# Side-chain changes in a minibinder against a Secundilactobacillus surface layer protein

The target was a surface layer protein A domain-containing protein from Secundilactobacillus.

Target sequence: MTYLKRLKYVVLGAMSLSGLLFFSNNTQVEARQVNSKNVMTTKSIRSGKVVIPAKTRFQVQTYGTENGKRTMTVSMDQFNYQIRRQTTKSSVKFAVNNTIKKANATYQYLYLVKGKTTLSDAAYKTAPRLIITTNGYAEYYKSSNLKQKPVSATKLNAIRKNGNITYYYAKTNMLKLPDKHIQSKTKKYNCRLAIRSNKNYGSYSVGTVKNYFYVPTGNA

Starting binder: MDLEEKLKKAKMSIEFVLESSTLLKFTLSGNSKKVEELAWKVLGFAFDNGMTLMMYEDRKGNIVFYLKAKSEEELERRVDEIVKFMESQL

Co-folded model of the target and the binder:
């Protein structure tokens, strides 16, 4: 009786199988494996019409092997609009060769509200969104429709954390809201978004505009 | 010693769910470092042996695998190969 047949009859763990030893061909260096969820491309990769440029940071959703090839499935929602718009698919499978390496990749999806710490169902559908993409953009949307071009898509020049506050710096206005430039001792980039967080919600400021709130995506 | 006992000694556990005659889900749980190390070895073994295997990390930090085969007979054989491989690594 095979292992699977035993699983069908009894919900128990595995049994030791007697039999031949399998040869492992893992003595070769050519089939290198990247052992990280967070990665960066070392050169451009392509799957059909979808291209991820070199030096692009992202999170791998799923690793796999199929037809003698290593694969990775990548959620397209983590990228900026220009990359994401190449396909209507929510995720794309790429071959994994020596084209990625371990790297940090940060993603945030925030519902931006003013004067509120919670959303009704109707307000949820219409709340503006801020996305911090893994490839280093702050994208501002007026609604939940991320298939439309964002109101702004701003390349981030620096990110700093201080306690529960994350500071995002850029050369241009990230949210298309009134913004007074800040002075920075260590950075030339004086457009700043400050995001303060706690477990259930947070607040943010852009220049002199305060008392905006957001809901983390884990609350949906 | 069987797989479950060897995993338990390594502070891990495994759960199998047969999704169809050609698709098996199995979940590796326990000590995060040991789970991760074994999971990458399993993926490498599947690659070396021409299997169709996918893995991802769930929200609890467990590693979930999906093993797909072209027939029930192939799935049975591939499961036996993976179980034996894991036993050899423990």
């Amino acid at each position: 009786m095979t292992y699977l047949k035993r699983l069908k009859y009894v919900v128990l763990g595995a049994m030791s199988l007697s039999g031949l030893l399998f040869f492992s061909n893992n003595t070769q260096v050519e089939a290198r494996q990247v052992n990280s969820k967070n990665v960066m491309t070392t050169k451009s990769i392509r799957s059909g019409k979808v291209v991820i440029p070199a030096k692009t940071r992202f999170q791998v959703q799923t690793y796999g092997t199929e037809n003698g090839k290593r694969t990775m499935t990548v959620s397209m929602d983590q990228f900026n609009y220009q990359i994401r718009r190449q396909t209507t698919k929510s995720s794309v499978k790429f071959a994994v060769n020596n084209t990625i390496k371990k790297a940090n990749a940060t993603y945030q999806y925030l519902y931006l509200v003013k004067g509120k710490t919670t959303l009704s169902d109707a307000a949820y559908k219409t709340a503006p969104r801020l996305i911090i993409t893994t490839n280093g953009y702050a994208e501002y949307y007026k609604s939940s429709n991320l298939k439309q071009k964002p109101v702004s898509a701003t390349k981030l020049n620096a990110i700093r954390k201080n306690g529960n506050i994350t500071y995002y710096y850029a050369k241009t206005n990230m949210l298309k809201l009134p913004d007074k430039h800040i002075q920075s001792k260590t950075k030339k980039y004086n457009c700043r978004l400050a995001i303060r967080s706690n477990k259930n919600y947070g607040s943010y400021s852009v220049g002199t505009v305060k008392n905006y709130f957001y809901v983390p995506t884990g609350n949906a | 010693m069987d797989l479950e006992e060897k995993l338990k000694k390594a502070k891990m556990s495994i759960e199998f769910v047969l999704e169809s005659s050609t698709l098996l889900k199995f979940t590796l749980s326990g000590n995060s470092k040991k789970v991760e190390e074994l999971a990458w070895k399993v993926l490498g073994f599947a690659f070396d042996n021409g299997m169709t295997l996918m893995m991802y990390e769930d929200r609890k930090g467990n590693i979930v695998f999906y093993l797909k085969a072209k027939s029930e007979e192939e799935l049975e054989r591939r499961v036996d190969e993976i179980v034996k491989f894991m036993e050899s690594q423990l």

All structures and binding outcomes below were computed rather than measured.

## Round 1

The binder received L43→Y in helix 2 and M55→V in strand 3. L43 had rested against target G64, while M55 had packed on target Y63 and shared a backbone hydrogen bond with it. The variant scored below the starting design.

In a shifted pose, Y43 reached target Q33, Y63 and T65 and hydrogen-bonded to the G64 backbone. V55 kept the backbone bond but lost the packing on Y63, and binder V79 lost touch with target Y3. These losses may have outweighed the tyrosine's gains.

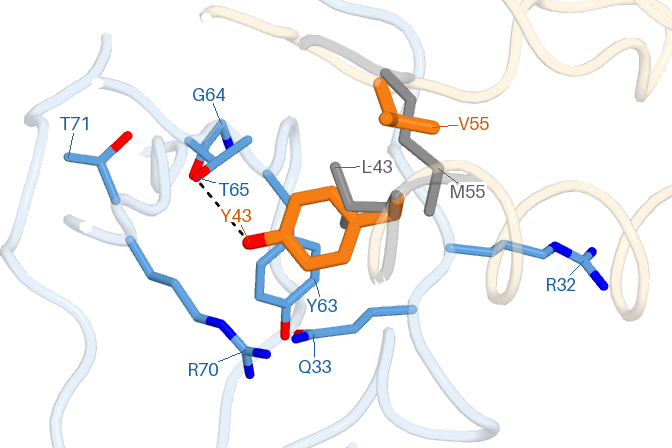
L43→Y and M55→V near target Q33, Y63, G64 and T65, with the old binder laid onto the new pose, old side chains gray, new ones orange and target residues blue. Only one of the repeated predictions is pictured each time, with dashes for its possible hydrogen bonds; the text follows the consensus of the predictions, so the two can differ.

## Round 2

L3→N altered a helix 1 residue without steady target contact, and L53→K a strand 3 residue whose backbone bonded to target T65. Together they were predicted to impair binding severely.

No reliable pose emerged. Lysine retains the backbone groups needed for that bond, so the cost may have come from placing polar side chains where leucines had supported the fold.

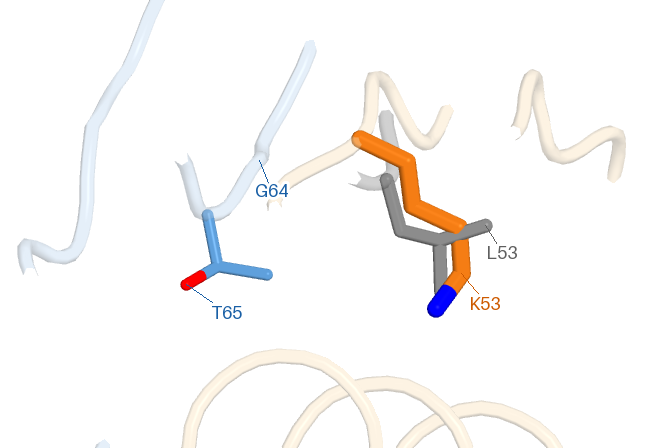
L53→K beside target G64 and T65, overlaid on the earlier pose.

## Round 3

This round combined E4→T, W40→Y, A46→H and K84→V. In helix 2, W40 had packed against target V34, N35 and Y63, and A46 had grazed T65; the other two lacked steady contacts. The design came out far behind in the prediction.

Its placement on the target was uncertain. A smaller ring at 40 or crowding at 46 could have been responsible, but neither was tested alone.

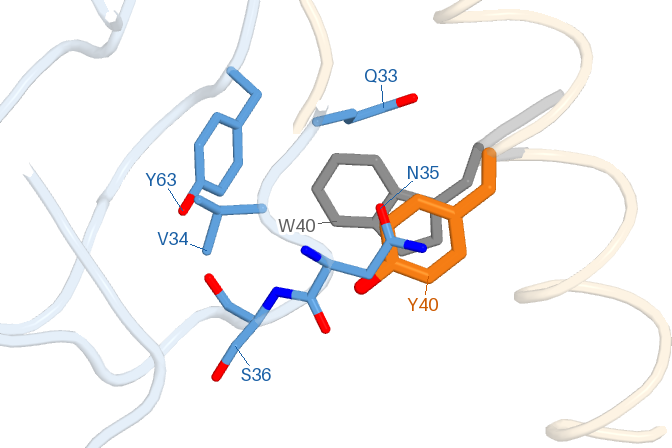
W40→Y near target V34, N35 and Y63, overlaid on the earlier pose.

## Round 4

The changes were F16→K, G44→L, M51→Y and E81→V. F16, in strand 1, had lain against target Y3 and L7. G44 in helix 2 had brushed target Q33 and R70, loop residue M51 had brushed T65 and E66, and E81 had no steady partner. The result scored far below the running best.

The complex could not be modelled with confidence. Lysine facing a hydrophobic patch was a plausible liability, as was leucine beside polar Q33 and R70.

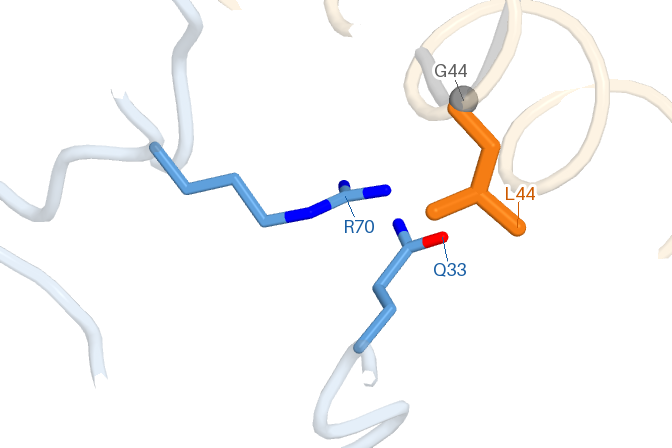
G44→L near target Q33 and R70, overlaid on the earlier pose.

## Round 5

Helix 2 received F45→Y and F47→L, and helix 3 received L75→Q and V83→S. F47 had covered target T65, G68, K69 and R70, L75 had packed on target L4 and V83 on target Y3, while F45 lacked steady contact. The prediction put this variant behind.

The pose moved, L47 no longer reached R70, and Q75 only skimmed L4. S83 still touched Y3, but binder D80 lost its hydrogen bond to the Y3 backbone. New contacts with T65 from binder L43, M51 and L53 apparently did not make up for a looser hold on the target's N-terminal helix.

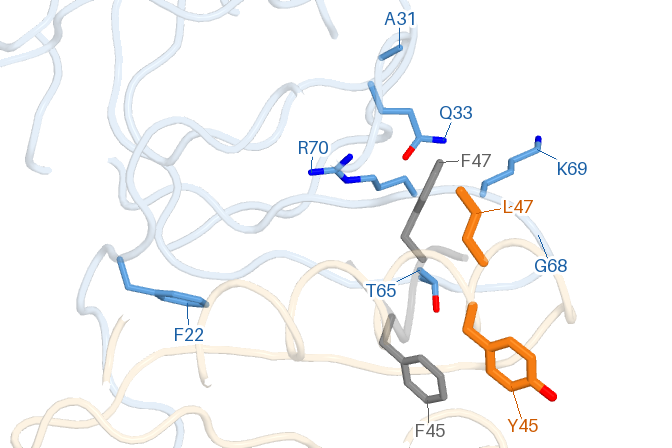
F47→L and F45→Y with target T65, G68, K69 and R70.

## Round 6

E36→L, F47→H and D48→Y in helix 2 accompanied V79→I in helix 3. F47 had lain along target T65 and G68 through R70, and V79 against target Y3 and L4; neither acidic residue had a steady contact. Predicted binding was greatly impaired.

Without a dependable pose, the cause remained open. Histidine may have suited R70 poorly, or isoleucine may have crowded the target helix.

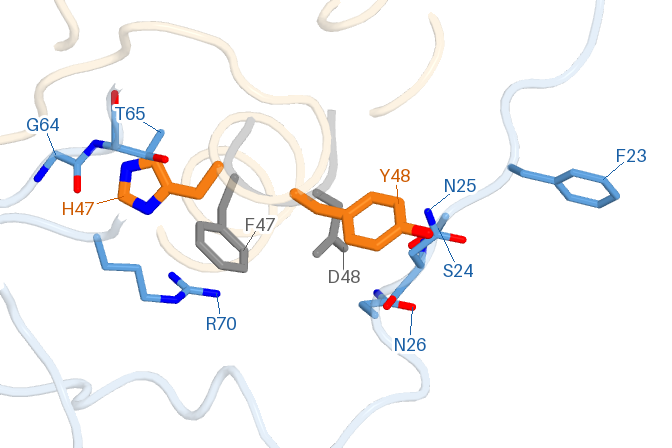
F47→H and D48→Y near target G64, T65 and R70, overlaid on the earlier pose.

## Round 7

D2→T changed a binder loop residue with no steady partner, and L75→I a helix 3 residue packed on target L4. The pair scored below the running best.

I75 made only marginal contact with L4, and binder T2 found no partner. Binder E4 gained packing and a hydrogen bond with target Y3, and F16 reached L4. Since both glutamine and isoleucine at 75 loosened the contact, leucine's shape probably mattered as well as its hydrophobicity.

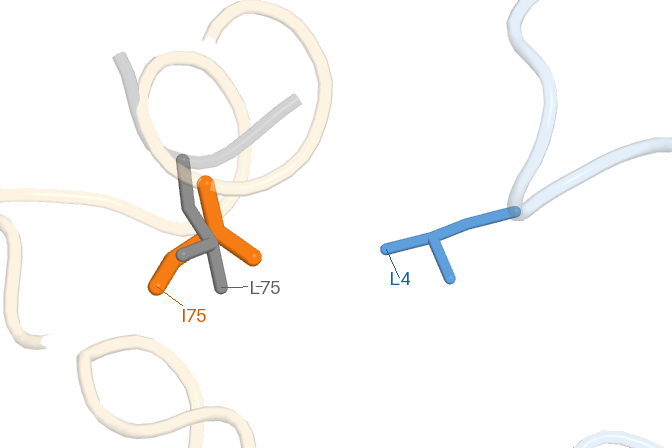
L75→I beside target L4, with the old binder laid onto the new pose.

## Round 8

The next variant carried E4→Q, F47→M, Y56→F and E87→D. F47 had packed around target T65 and R70, and Y56, in strand 3, on target T62; the glutamates had no steady contacts. It fell far behind in the prediction.

No trustworthy pose was available to explain the drop. Methionine lacks the flat face that phenylalanine had offered R70, although any of the changes could have contributed.

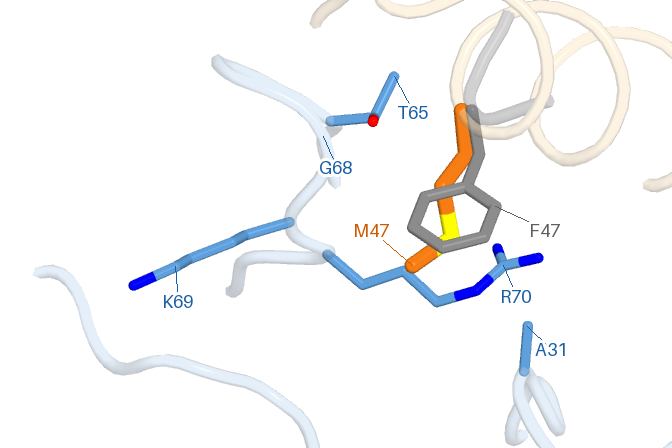
F47→M near target T65, G68, K69 and R70, overlaid on the earlier pose.

## Round 9

L53→K, at the backbone pairing with target T65, was combined with E87→N, a helix 3 position without steady contact. The score was far below that of the running best.

The binder's position was again unresolved. Two large losses with different accompanying changes suggested that lysine at 53 was poorly tolerated, perhaps because it disturbed the pairing strand.

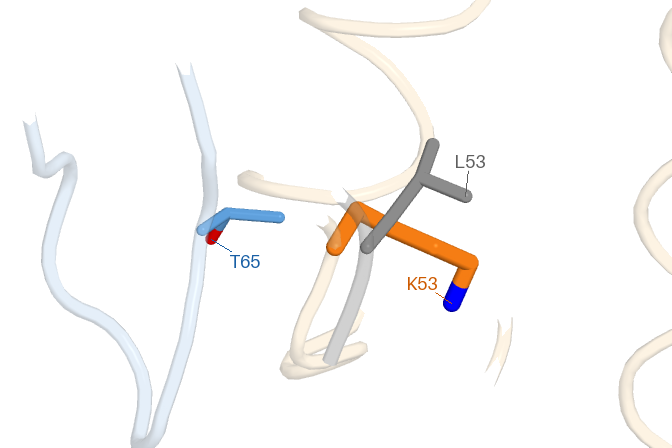
L53→K beside target T65, overlaid on the earlier pose.

## Round 10

L3→Q replaced a binder residue lacking steady contact, and F47→I removed the ring that had spanned target T65, G68, K69 and R70. These changes were predicted to impair binding greatly.

The model gave no credible placement. Isoleucine is β-branched and may have covered this surface poorly, but polar replacements for binder L3 had also now appeared in two large losses.

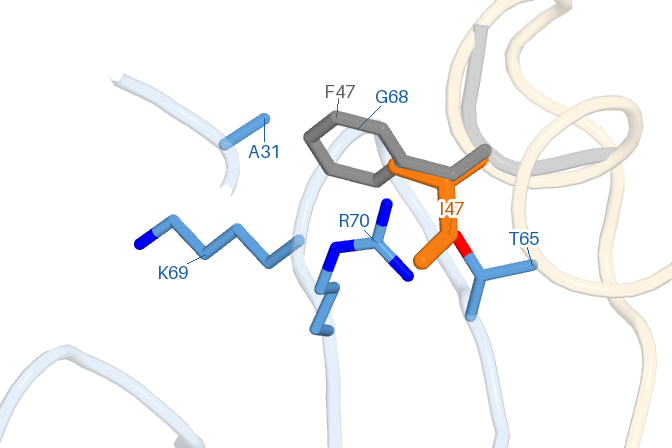
F47→I near target T65, G68, K69 and R70, overlaid on the earlier pose.

## Round 11

G44→N added a side chain to helix 2 where glycine had only grazed target Q33 and R70. This variant scored above the starting design and became the running best.

N44 packed on Q33 and hydrogen-bonded to R70, and a shift in pose brought binder L43 onto target Y63. The gain belonged to this single change, probably because a small amide can accept a hydrogen bond from arginine, which the leucine of round 4 could not.

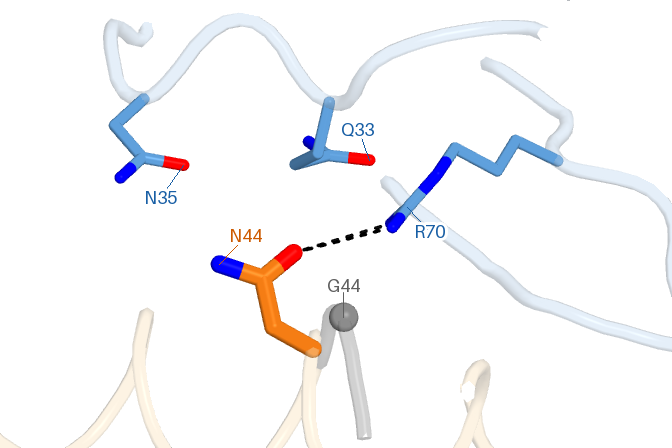
G44→N with target Q33, N35 and R70.

## Round 12

On the N44 design, helix 2 received L43→F and F47→E. L43 had touched target Y63 and G64, and F47 had packed on T65, G68, K69 and R70. The pair came out ahead in the prediction, and both changes were carried forward.

As the pose adjusted, F43 extended the packing to T65 and R70. E47 gave up K69 but formed a salt bridge with R70, while binder N44 left Q33. Glutamate offered a complementary charge that earlier replacements at 47 had lacked, and F43 may have taken over the old ring's packing role. Their contributions were not separated.

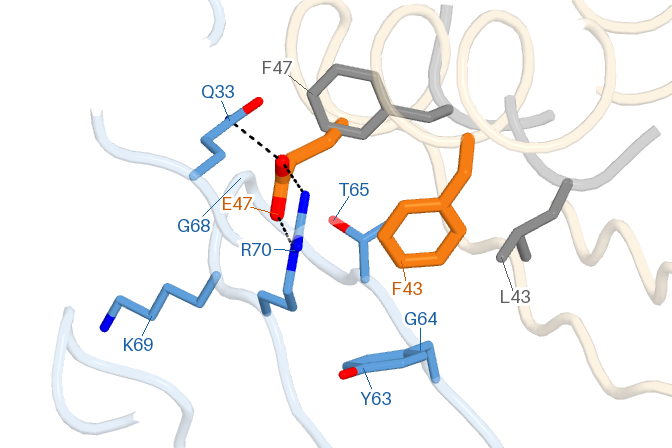
F47→E and L43→F with target Y63, G64, T65 and R70.

## Round 13

This round introduced D2→T, G50→K, L53→M and Y66→I. Loop residue G50 had lightly touched target N67 and G68, and L53 had paired with the T65 backbone; binder D2 and Y66, the latter in strand 4, lacked steady contacts. The set was predicted to improve binding and entered the running best.

K50 packed against N67, M53 preserved the backbone bond, and binder T2 and I66 gained no partners. The added loop contact was a possible reason, though it was not isolated. Unlike lysine, methionine kept position 53 hydrophobic.

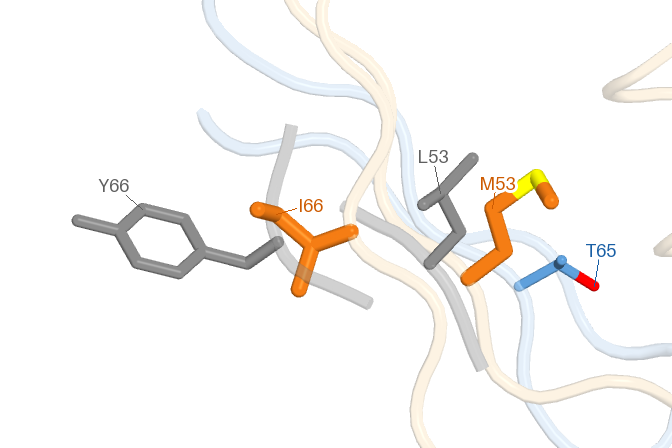
L53→M and Y66→I with target T65.

## Round 14

E19→L changed a strand 1 residue without steady contact, and M54→L a strand 3 residue packed on target T62. The variant scored about level with the running best and was not kept.

Despite a shifted pose, L54 still met T62 and L19 found no partner. Either hydrophobic side chain appeared adequate at 54.

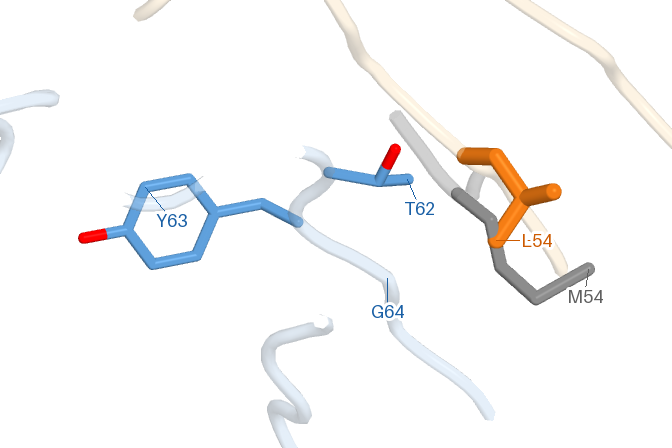
M54→L with target T62, Y63 and G64.

## Round 15

M1→P replaced the binder's first residue, which had no steady target contact. Predicted binding was essentially unchanged, so methionine stayed.

Proline also remained clear of the target, which probably explained the lack of effect.

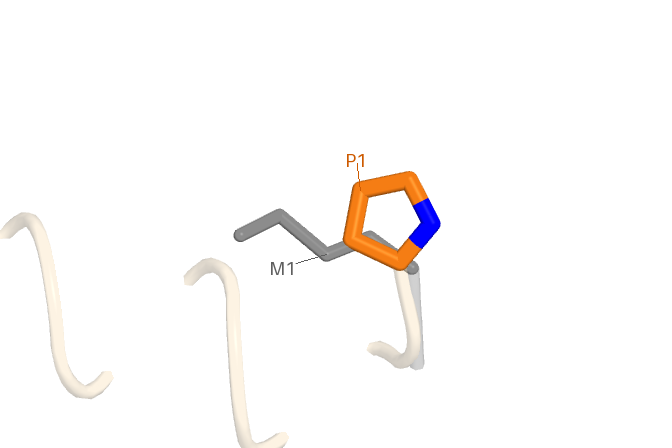
M1→P with the old binder laid onto the new pose and no target residue close enough to draw.

## Round 16

M51→F altered a loop residue that had skimmed target T65, E66 and N67. It came out neither clearly ahead nor behind in the prediction and was not adopted.

The pose shifted, but F51 touched the same residues just as lightly, suggesting that the ring found no surface to pack against.

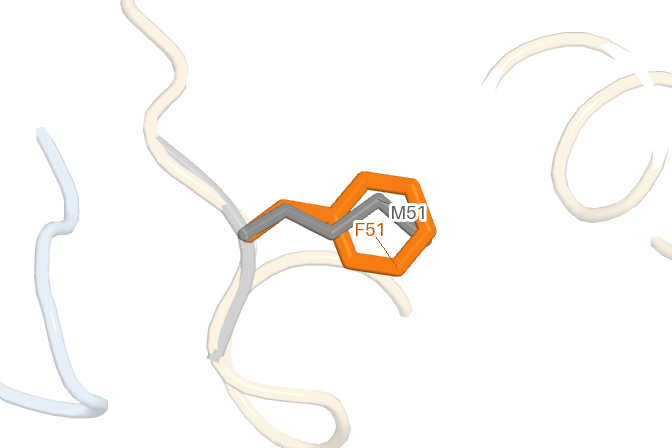
M51→F with the old binder laid onto the new pose and no target residue close enough to draw.

## Final design and interface preferences

The best design came from round 13 and carried D2→T, L43→F, G44→N, F47→E, G50→K, L53→M and Y66→I. It scored far above the starting design, with a confidently predicted interface.

Final binder: MTLEEKLKKAKMSIEFVLESSTLLKFTLSGNSKKVEELAWKVFNFAEDNKMTMMMYEDRKGNIVFILKAKSEEELERRVDEIVKFMESQL

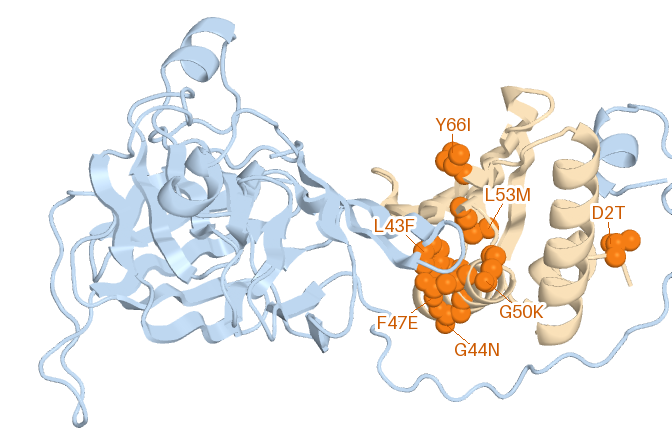
The final complex, with the target pale blue, the binder pale orange and side chains differing from the start as orange spheres.

The predictions favored hydrophobic cover for target Y3, L4 and L7, supplied by binder F16, L24, L75, V79 and V83. Polar contacts bordered this patch: binder E4 and D80 hydrogen-bonded to target Y3, and E72 formed a salt bridge with target K8.

Along the target strand from T62 to T65, they favored backbone pairing through binder positions 53 and 55, with leucine or methionine at 53 and M55 packing on target Y63. Binder W40 and F43 added aromatic contact with Y63, while K50 met target N67 and E57 formed a salt bridge with target K37. Target R70 was best served by a hydrogen bond acceptor at binder position 44, the only gain traced to one change, together with an acid at 47 and a ring at 43.

The predictions argued against lysine at 53, glutamine or isoleucine at 75, and leucine, isoleucine, methionine or histidine in place of F47. Polar residues at 3 or 16 and shortening M55 to valine also accompanied losses. All of these were tested alongside other changes, so the individual warnings remained tentative.